Fv variants against a Leuconostoc helix-turn-helix domain protein

The target was a helix-turn-helix domain protein from Leuconostoc.

Target sequence: MVTQLLAKLDEIIRFVHKSQLPEVMDKTELAQFLGVGINSVNNYIYSDGFPYIEQPNMKDGYPKKAVQEWIDKNTKFYGR

Starting Fv, numbered sequentially along each chain: VH: EVTLKESGPALVKPTQTLTLTCTFSGFSLDIPYISVGWIRQPPGKALEWLANINAKDTKLYNPSLKNRLTISKDTSKNQVVLTMTNMDPVDTATYYCARKESRKLDVWGQGTMVTVSS VL: DIQMTQSPSSLSASVGDRVTITCLASEDVLLDLAWYQQKPGKAPKLLIYAADMLESGVPSRFSGSGSGTDYTLTISSLQPEDFATYYCQQGLMTPTTFGGGTKVEIK

Modelled complex:
């Protein structure tokens, strides 16, 4: 009971944190969205087809919906 | 093989408008993570980014030159065109077009030298 | 705009030497840093992206390192074809900006 409640609470906290990110993220927000450090986020943003938008006088933007779609397209399953 | 080639006048008089064409092959400017940009280099000096255009016709300009630059594309001809108004002798440079692929300027044209003088 | 300062502006070296070139950014560029090689009369050639990632076809004697505002290009054993001018570039913020260059010359 308590263990199941703690697991559910943790799930809710993670969902709330992701929903607080802006619809167009910067590199730091993208790292938070992916759950990786800033050094590791380059493996994503320099990958073929990784979504971004260029913004005048600003850092590149990473649309949350487009990033999620890229993740979905590039999800592989173990096995044959 | 990906290639880009710049074409346009070698000599332009002050106040005239420069028009440069980048003709490319080996890729299409209809792929979402590809753009084409223009970079210039005055003789013996550093590179300066001018403008980019992507598949969705999003145009970015160097703010120091924004009022003078126009970038456009013709996807059916594999061409990107840069127009720069009110040319001045300080704009004398080699002008490059380059492909930006996944945030990298990975392939460059050979460049075209543009001299601005009376 | 993010200013990129390279040092030295030029250096003389012999074949086989280890060469180190420094690039200083005016603010944190979060590892969005590239290095280019340019030979006289030629277009720049991409060597390193994302601070330390080697572009395909570039010899392994080239390496990049650094973080924050301080970045380094190293050539572990200089070859005759490596005498050129080298430029760094930040890709974090528009407008993208380049360093002033480092000319590597034959001693």
């Amino acid at each position: 009971m308590v263990t199941q409640l703690l697991a559910k609470l943790d799930e809710i906290i993670r969902f709330v944190h992701k929903s607080q990110l802006p619809e167009v993220m910067d590199k730091t927000e993208l790292a938070q969205f992916l759950g990786v450090g800033i050094n590791s986020v380059n493996n994503y943003i320099y990958s073929d087809g990784f979504p971004y938008i260029e913004q005048p006088n600003m850092k590149d933007g990473y649309p949350k919906k487009a990033v999620q779609e890229w993740i979905d397209k590039n999800t592989k399953f173990y096995g044959r | 093989e990906v290639t880009l080639k710049e074409s346009g006048p070698a000599l332009v008089k002050p106040t005239q408008t420069l028009t440069l064409t980048c003709t490319f092959s080996g890729f299409s400017l209809d792929i979402p993570y590809i753009s084409v940009g223009w970079i210039r280099q005055p003789p013996g000096k550093a590179l300066e980014w001018l403008a980019n255009i992507n598949a969705k016709d999003t145009k970015l300009y160097n703010p120091s030159l924004k009022n003078r630059l126009t970038i456009s594309k013709d996807t059916s001809k594999n061409q990107v065109v840069l127009t720069m108004t009110n040319m001045d002798p300080v704009d004398t440079a080699t002008y490059y077009c380059a492909r930006k692929e996944s945030r990298k300027l990975d392939v460059w044209g050979q460049g075209t030298m543009v001299t601005v003088s009376s | 705009d993010i200013q990129m300062t390279q040092s030295p502006s030029s250096l003389s070296a012999s074949v086989g030497d280890r060469v180190t070139i420094t690039c200083l950014a005016s603010e944190d560029v979060l590892l969005d840093l590239a290095w280019y090689q340019q030979k006289p009369g030629k277009a720049p050639k991409l060597l390193i992206y994302a601070a330390d990632m080697l572009e395909s076809g570039v010899p392994s004697r080239f390496s990049g390192s650094g973080s924050g505002t301080d970045y380094t290009l190293t050539i572990s054993s200089l070859q005759p074809e490596d005498f050129a001018t080298y430029y760094c570039q930040q890709g974090l913020m528009t407008p993208t900006t380049f360093g002033g260059g480092t000319k590597v010359e034959i001693k």

All structures and binding outcomes here were computed rather than measured, and are best read as plausible estimates.

Round 1. Heavy S102G was paired with light L31E. Heavy Ser102 had grazed target residues Tyr46 to Gly49, and light Leu31 had rested against target Asn39. With these replacements, predicted affinity fell, and the starting design remained the baseline. The variant could not be placed reliably on the target, so no contacts explained the loss or showed which replacement caused it.

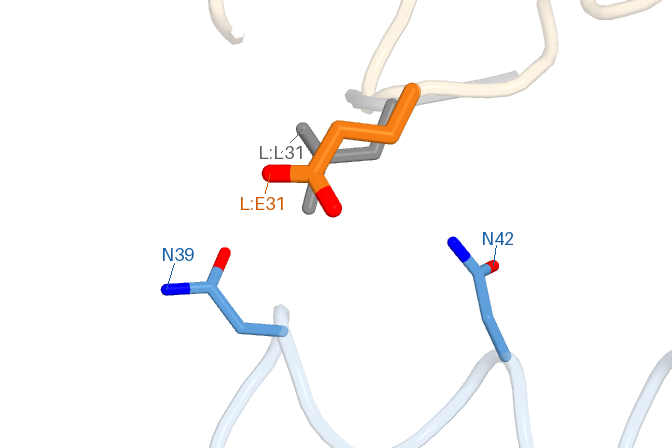
Light L31E with target Asn39 and Asn42, showing the old side chain in gray, the new one in orange and target residues in blue. Dashes in these pictures mark polar contacts in a single prediction; the text follows the consensus of the predictions, so the two can differ.

Round 2. Heavy R103V came with light D32M. Heavy Arg103 had lain against target Ile45, Tyr46 and Tyr52, forming a salt bridge with Asp60 and a hydrogen bond with Tyr62. Light Asp32 had paired with target Lys27 and hydrogen-bonded to Tyr46. The variant was expected to bind more weakly than the baseline and was dropped. Its pose was uncertain, but removing charged partners of the target was a likely cost.

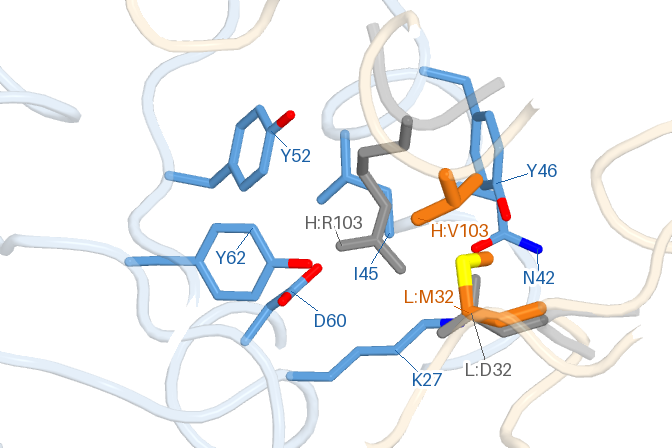
Heavy R103V and light D32M, laid onto the earlier design's pose, with target Lys27, Tyr46, Asp60 and Tyr62.

Round 3. Light M93F and T94S changed neighbors in CDR-L3. Light Met93 had touched target Met58, and light Thr94 had made a backbone-to-backbone hydrogen bond with it. Here the pair kept predicted binding steady, and the baseline stood. Light Phe93 lay against target Lys59, while light Ser94 only brushed target Asn57 and Met58. Either this loop tolerated some rearrangement or the two effects canceled.

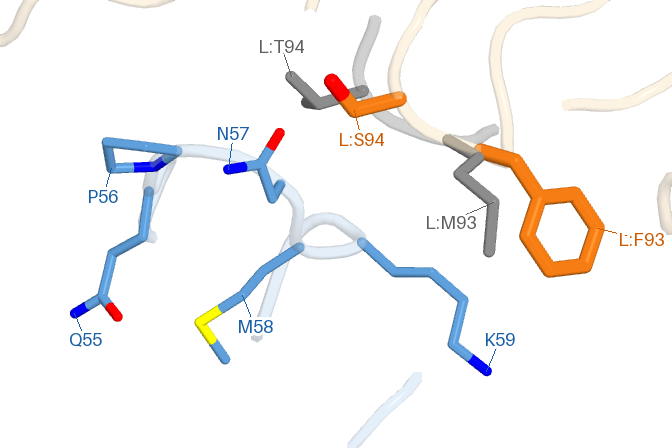
Light T94S and M93F with target residues Gln55 to Lys59.

Round 4. Light M53R replaced a CDR-L2 methionine that had leaned on target Asn42. The computed result was far tighter binding, and the variant became the baseline. Light Arg53 hydrogen-bonded to target Asn43 and to the backbone of Asn39. This asparagine-rich helix offered oxygen acceptors, which probably suited arginine's long, hydrogen-donating side chain better than a nonpolar one.

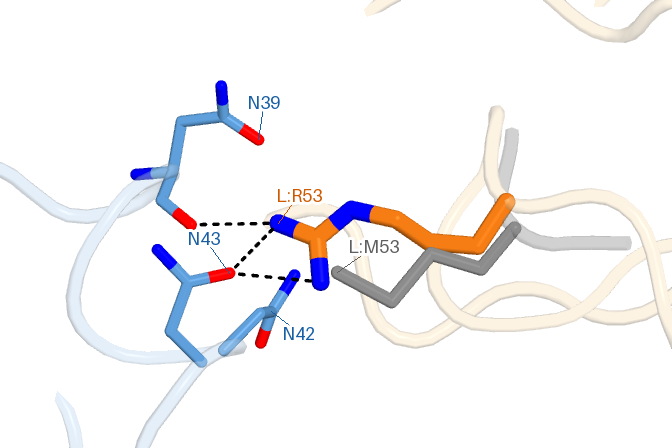
Light M53R with target Asn39, Asn42 and Asn43.

Round 5. Heavy R103Y was combined with light Y49F. Heavy Arg103 had contacted target Ile45, Tyr46, Asp60 and Tyr62, and light Tyr49, in the framework, had sat against target Tyr46. The pair rendered the Fv a far weaker binder in the prediction and was set aside. No dependable pose emerged. Tyrosine could not keep the salt bridge to target Asp60, a plausible cause, although the lost hydroxyl at light 49 may also have mattered.

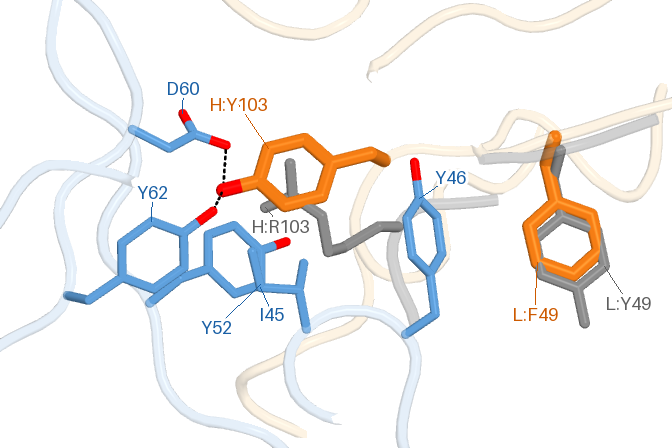
Heavy R103Y and light Y49F with target Ile45, Tyr46, Tyr52, Asp60 and Tyr62.

Round 6. Light A50S added a hydroxyl to a CDR-L2 alanine nestled against target Asn42 and Tyr46. It was predicted to be detrimental to binding and was not kept. Light Ser50 still touched target Tyr46 and hydrogen-bonded to Asn42, and light Arg53 gained packing against target Asn42 and Asn43, but light Asp32 lost its packing against target Lys27. Burying a polar group may have cost more than the new bond returned.

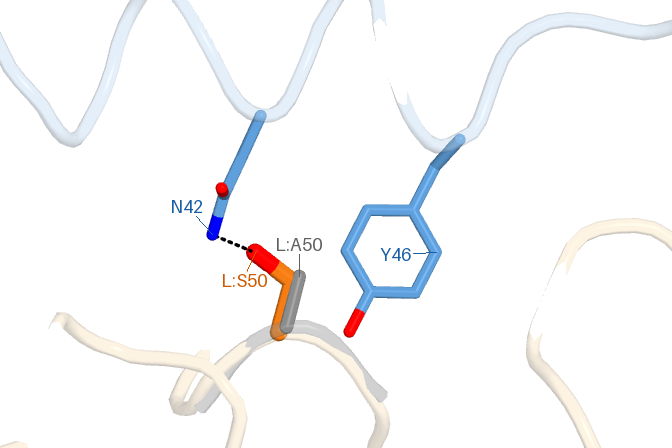
Light A50S with target Asn42 and Tyr46.

Round 7. Light M93G removed a side chain that, in this baseline, had lain along target Asn57, Met58 and Lys59. Modeled affinity held steady through the replacement, and the baseline was unchanged. Light Gly93 made only glancing contact with target Met58 and Lys59, suggesting that the methionine's packing had brought little net benefit.

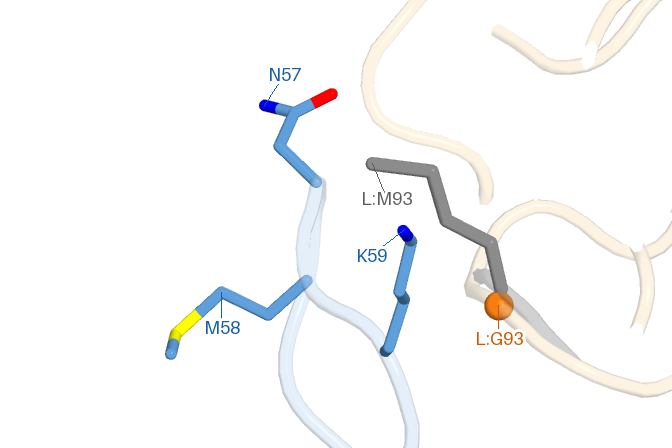
Light M93G with target Asn57, Met58 and Lys59.

Round 8. Light R53Q replaced the arginine that hydrogen-bonded to target Asn43 and the backbone of Asn39. Compared with the baseline, the variant was expected to bind more weakly, so arginine stayed. Light Gln53 found no lasting contact with the target. Polarity alone seemed insufficient, and arginine's reach or charge was probably needed.

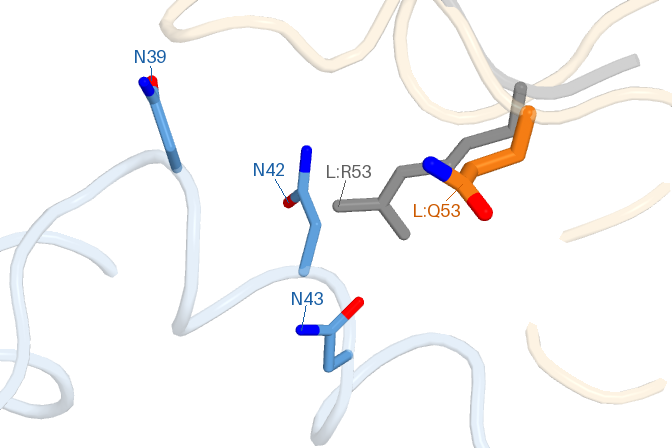
Light R53Q with target Asn39, Asn42 and Asn43.

Round 9. Heavy R103K accompanied light L30I. Heavy Arg103 had packed against target Ile45 and Tyr46 and bonded to Asp60 and Tyr62. Light Leu30, in CDR-L1, had met target Lys27 through packing and a backbone hydrogen bond. Here the pair raised predicted binding, and both entered the baseline. Those contacts survived, while heavy Lys103 added target Tyr52 and light Ile30 added target Ile38. Light Asp52 gained a hydrogen bond to target Asn39, and heavy Ser102 traded its hydrogen bond to target Asp48 for a backbone one to Tyr52. Keeping the chemistry while adjusting shape may have improved the fit, though neither replacement could be credited alone.

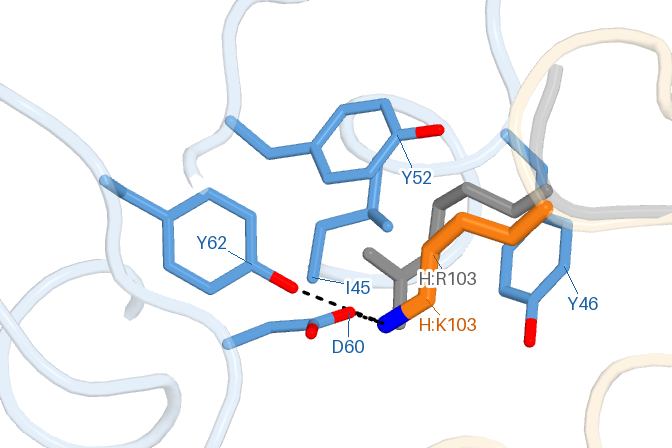
Heavy R103K with target Ile45, Tyr46, Tyr52, Asp60 and Tyr62.

Round 10. Light G91S gave a side chain to a CDR-L3 position that had just reached target Asp60. Tighter binding was computed, and the serine was carried forward. Light Ser91 only skimmed target Tyr46 and Asp60, so contacts did not explain the gain. Replacing a flexible glycine may have steadied the loop.

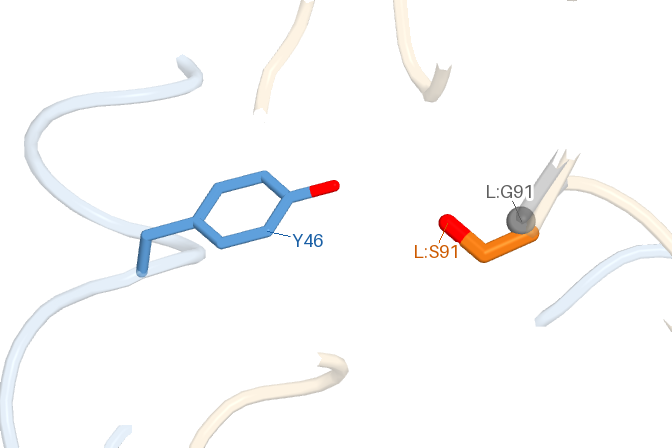
Light G91S with target Tyr46.

Round 11. Heavy K103Y replaced the lysine that lay against target Ile45, Tyr46 and Tyr52 and bonded to Asp60 and Tyr62. It rendered the Fv far less potent in predicted binding, and lysine was retained. No trustworthy pose was obtained. This time tyrosine was tested alone, supporting the inference that the site favored a flexible, positively charged side chain beside target Asp60.

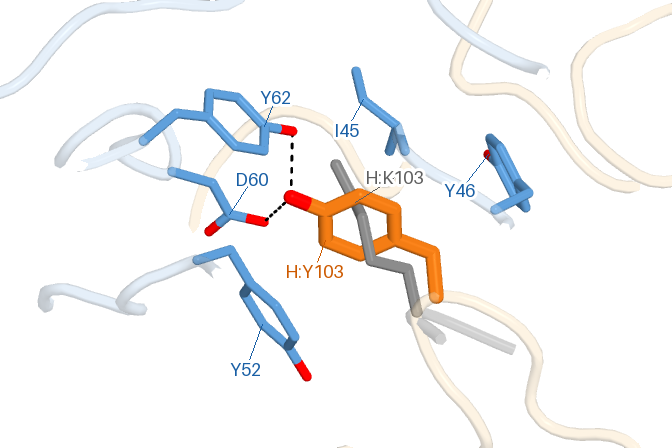
Heavy K103Y with target Ile45, Tyr46, Tyr52, Asp60 and Tyr62.

Round 12. Heavy E101K was made with light M93Y. Heavy Glu101, in CDR-H3, had sat near the likewise negative target Asp48, and light Met93 had touched target Met58 and Lys59. The pair was predicted to benefit binding and joined the baseline. Heavy Lys101 scarcely reached target Asp48, while light Tyr93 lay along target Asn57 to Lys59 and hydrogen-bonded to the Asn57 backbone. Relief of charge repulsion, the new hydrogen bond or both could have been responsible.

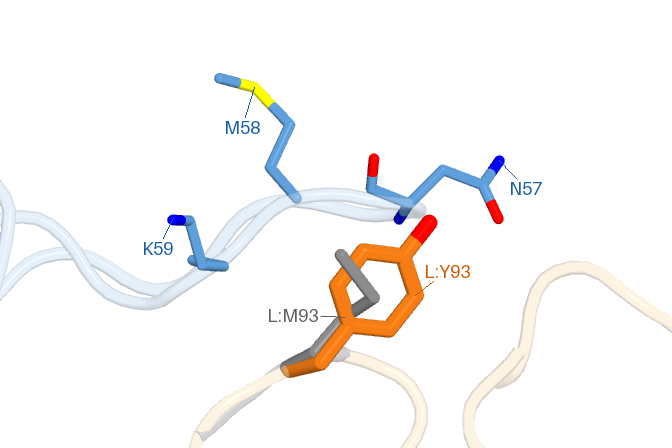
Light M93Y with target Asn57, Met58 and Lys59.

Round 13. Light L31W came with light Y93E. Light Leu31 had rested on target Ile38 and Asn39, with a backbone hydrogen bond to Asn42, and light Tyr93 had engaged target Asn57 to Lys59. With these replacements, predicted affinity fell steeply, and neither was kept. Light Trp31 retained the packing without the hydrogen bond, and light Glu93 touched only target Met58 and Lys59. Light Asp52 and Arg53 each lost a hydrogen bond to target Asn39, and heavy Pro63 left target Pro56. The bulky indole may have disturbed the fit at the helix, and glutamate the fit at the loop, but their shares were unresolved.

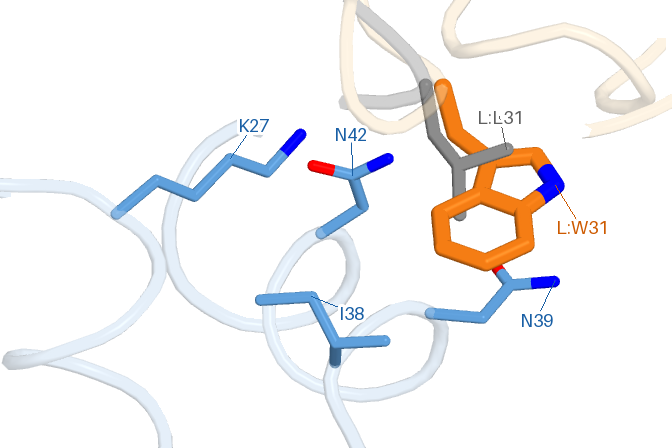
Light L31W with target Lys27, Ile38, Asn39 and Asn42.

Round 14. Heavy S102T was paired with light T94R. Heavy Ser102 had touched target Tyr46 and hydrogen-bonded to the Ser47 backbone. Light Thr94 had lain against target Gln55 and Pro56, bonding backbone to backbone with Asn57 and Met58. The variant was expected to bind less tightly than the baseline and was dropped. Heavy Thr102 merely grazed target Ile45 to Asp48. Light Arg94 bonded to the target's Gln55 backbone and formed a salt bridge with Asp60, but heavy Lys103 lost target Tyr52 and Tyr62, and heavy Pro63 lost target Pro56. The new salt bridge apparently did not repay the disruption around it.

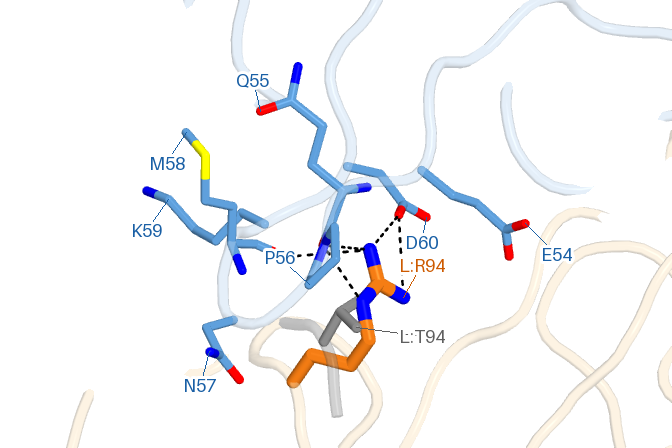
Light T94R with target residues Glu54 to Asp60.

Round 15. Light L31D replaced the leucine that met target Ile38, Asn39 and Asn42. Here modeled binding stayed about level, and leucine remained. Light Asp31 touched only target Ile38, and light Arg53 lost a hydrogen bond to target Asn39. Leucine thus seemed dispensable, hinting that the losses in rounds 1 and 13 arose from the longer or bulkier side chains or from the accompanying replacements.

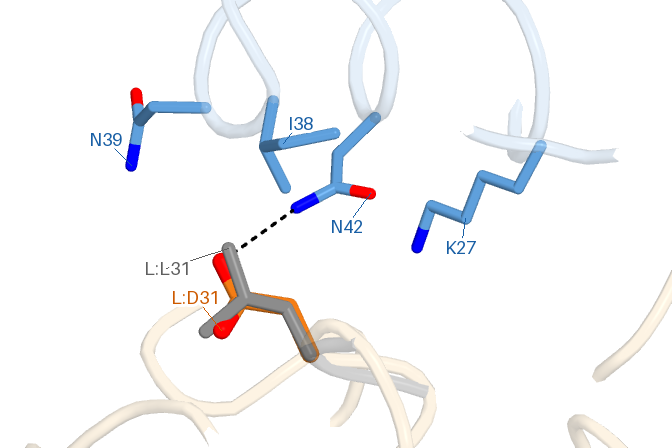
Light L31D with target Lys27, Ile38, Asn39 and Asn42.

Round 16. Heavy L60F was combined with light Y49Q. Heavy Leu60, in CDR-H2, had fitted against target Glu54, Gln55 and Pro56, and light Tyr49 against target Tyr46. Far weaker binding was computed, and the baseline stood. Heavy Phe60 reached only target Glu54, while light Gln49 still touched target Tyr46. Heavy Pro63, heavy Lys104 and light Asp52 lost contacts with target Pro56, Tyr46 and Asn39, respectively. A rigid ring at heavy 60, the missing ring at light 49 or both may have shifted how the Fv sat.

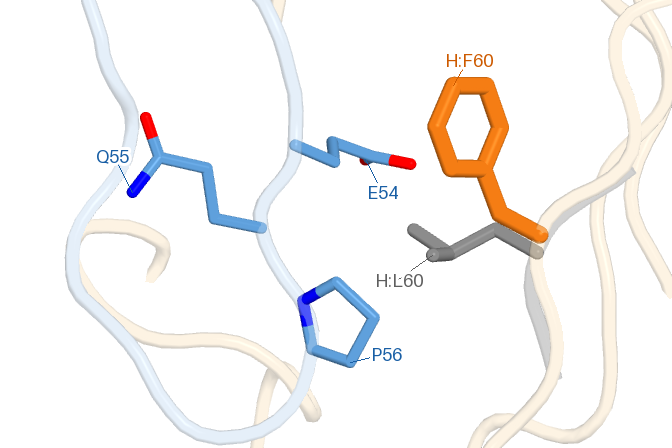
Heavy L60F with target Glu54, Gln55 and Pro56.

Round 17. Light S91T added a methyl group to the serine that skimmed target Tyr46 and Asp60. In the prediction it rendered the Fv neither clearly stronger nor weaker as a binder, and serine stayed. Light Thr91 hydrogen-bonded to target Tyr46, but heavy Lys103 lost contact with target Ile45, so gain and loss may have balanced.

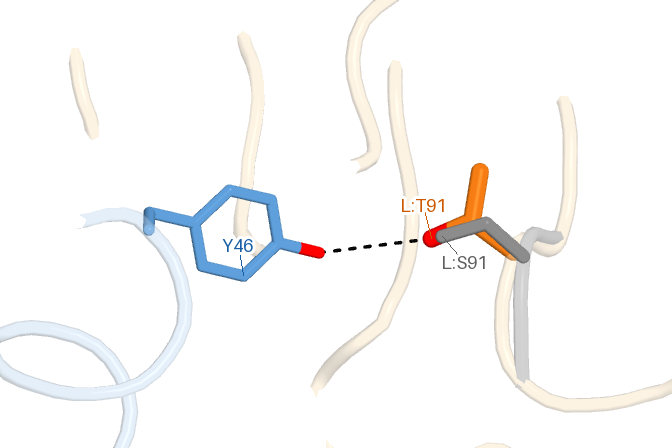
Light S91T with target Tyr46.

The best design overall was that of round 12, predicted to bind far more tightly than the start through a confidently modeled interface. It carried heavy E101K and R103K with light L30I, M53R, G91S and M93Y.

Final Fv: VH: EVTLKESGPALVKPTQTLTLTCTFSGFSLDIPYISVGWIRQPPGKALEWLANINAKDTKLYNPSLKNRLTISKDTSKNQVVLTMTNMDPVDTATYYCARKKSKKLDVWGQGTMVTVSS VL: DIQMTQSPSSLSASVGDRVTITCLASEDVILDLAWYQQKPGKAPKLLIYAADRLESGVPSRFSGSGSGTDYTLTISSLQPEDFATYYCQQSLYTPTTFGGGTKVEIK

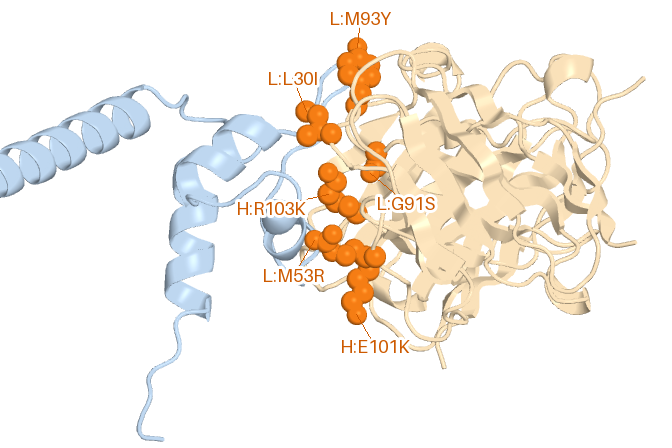
The whole final complex, with the target in pale blue, the binder in pale orange and side chains that differ from the start as orange spheres.

The predictions most clearly favored long, positively charged side chains at two positions. At heavy 103, lysine or arginine could lie against target Ile45 and Tyr46 while reaching Asp60 and Tyr62. At light 53, arginine hydrogen-bonded to target Asn39 and Asn43 and outperformed both methionine and glutamine. Light Tyr49, light Ala50 and heavy Ser102 and Lys104 gathered around target Tyr46. Light Asp32 and heavy Lys100 supplied opposite charges for target Lys27 and Glu54, while heavy Leu60 and light Thr94 followed the target loop from Glu54 to Met58. Most of these supporting residues were never changed alone, so their individual worth remained uncertain.

The predictions also preferred a small hydroxyl-bearing residue to glycine at light 91. They favored heavy Lys103 with light Ile30, and heavy Lys101 with light Tyr93, each tested only as a pair. Light 31 tolerated aspartate, and light 93 did about as well with glycine as with methionine. The predictions argued against tyrosine at heavy 103, serine at light 50 and combinations that removed salt bridges or put large rings at light 31 or heavy 60. Added polar bonds brought no predicted gain when existing packing was lost along with them, as in rounds 6, 14 and 17.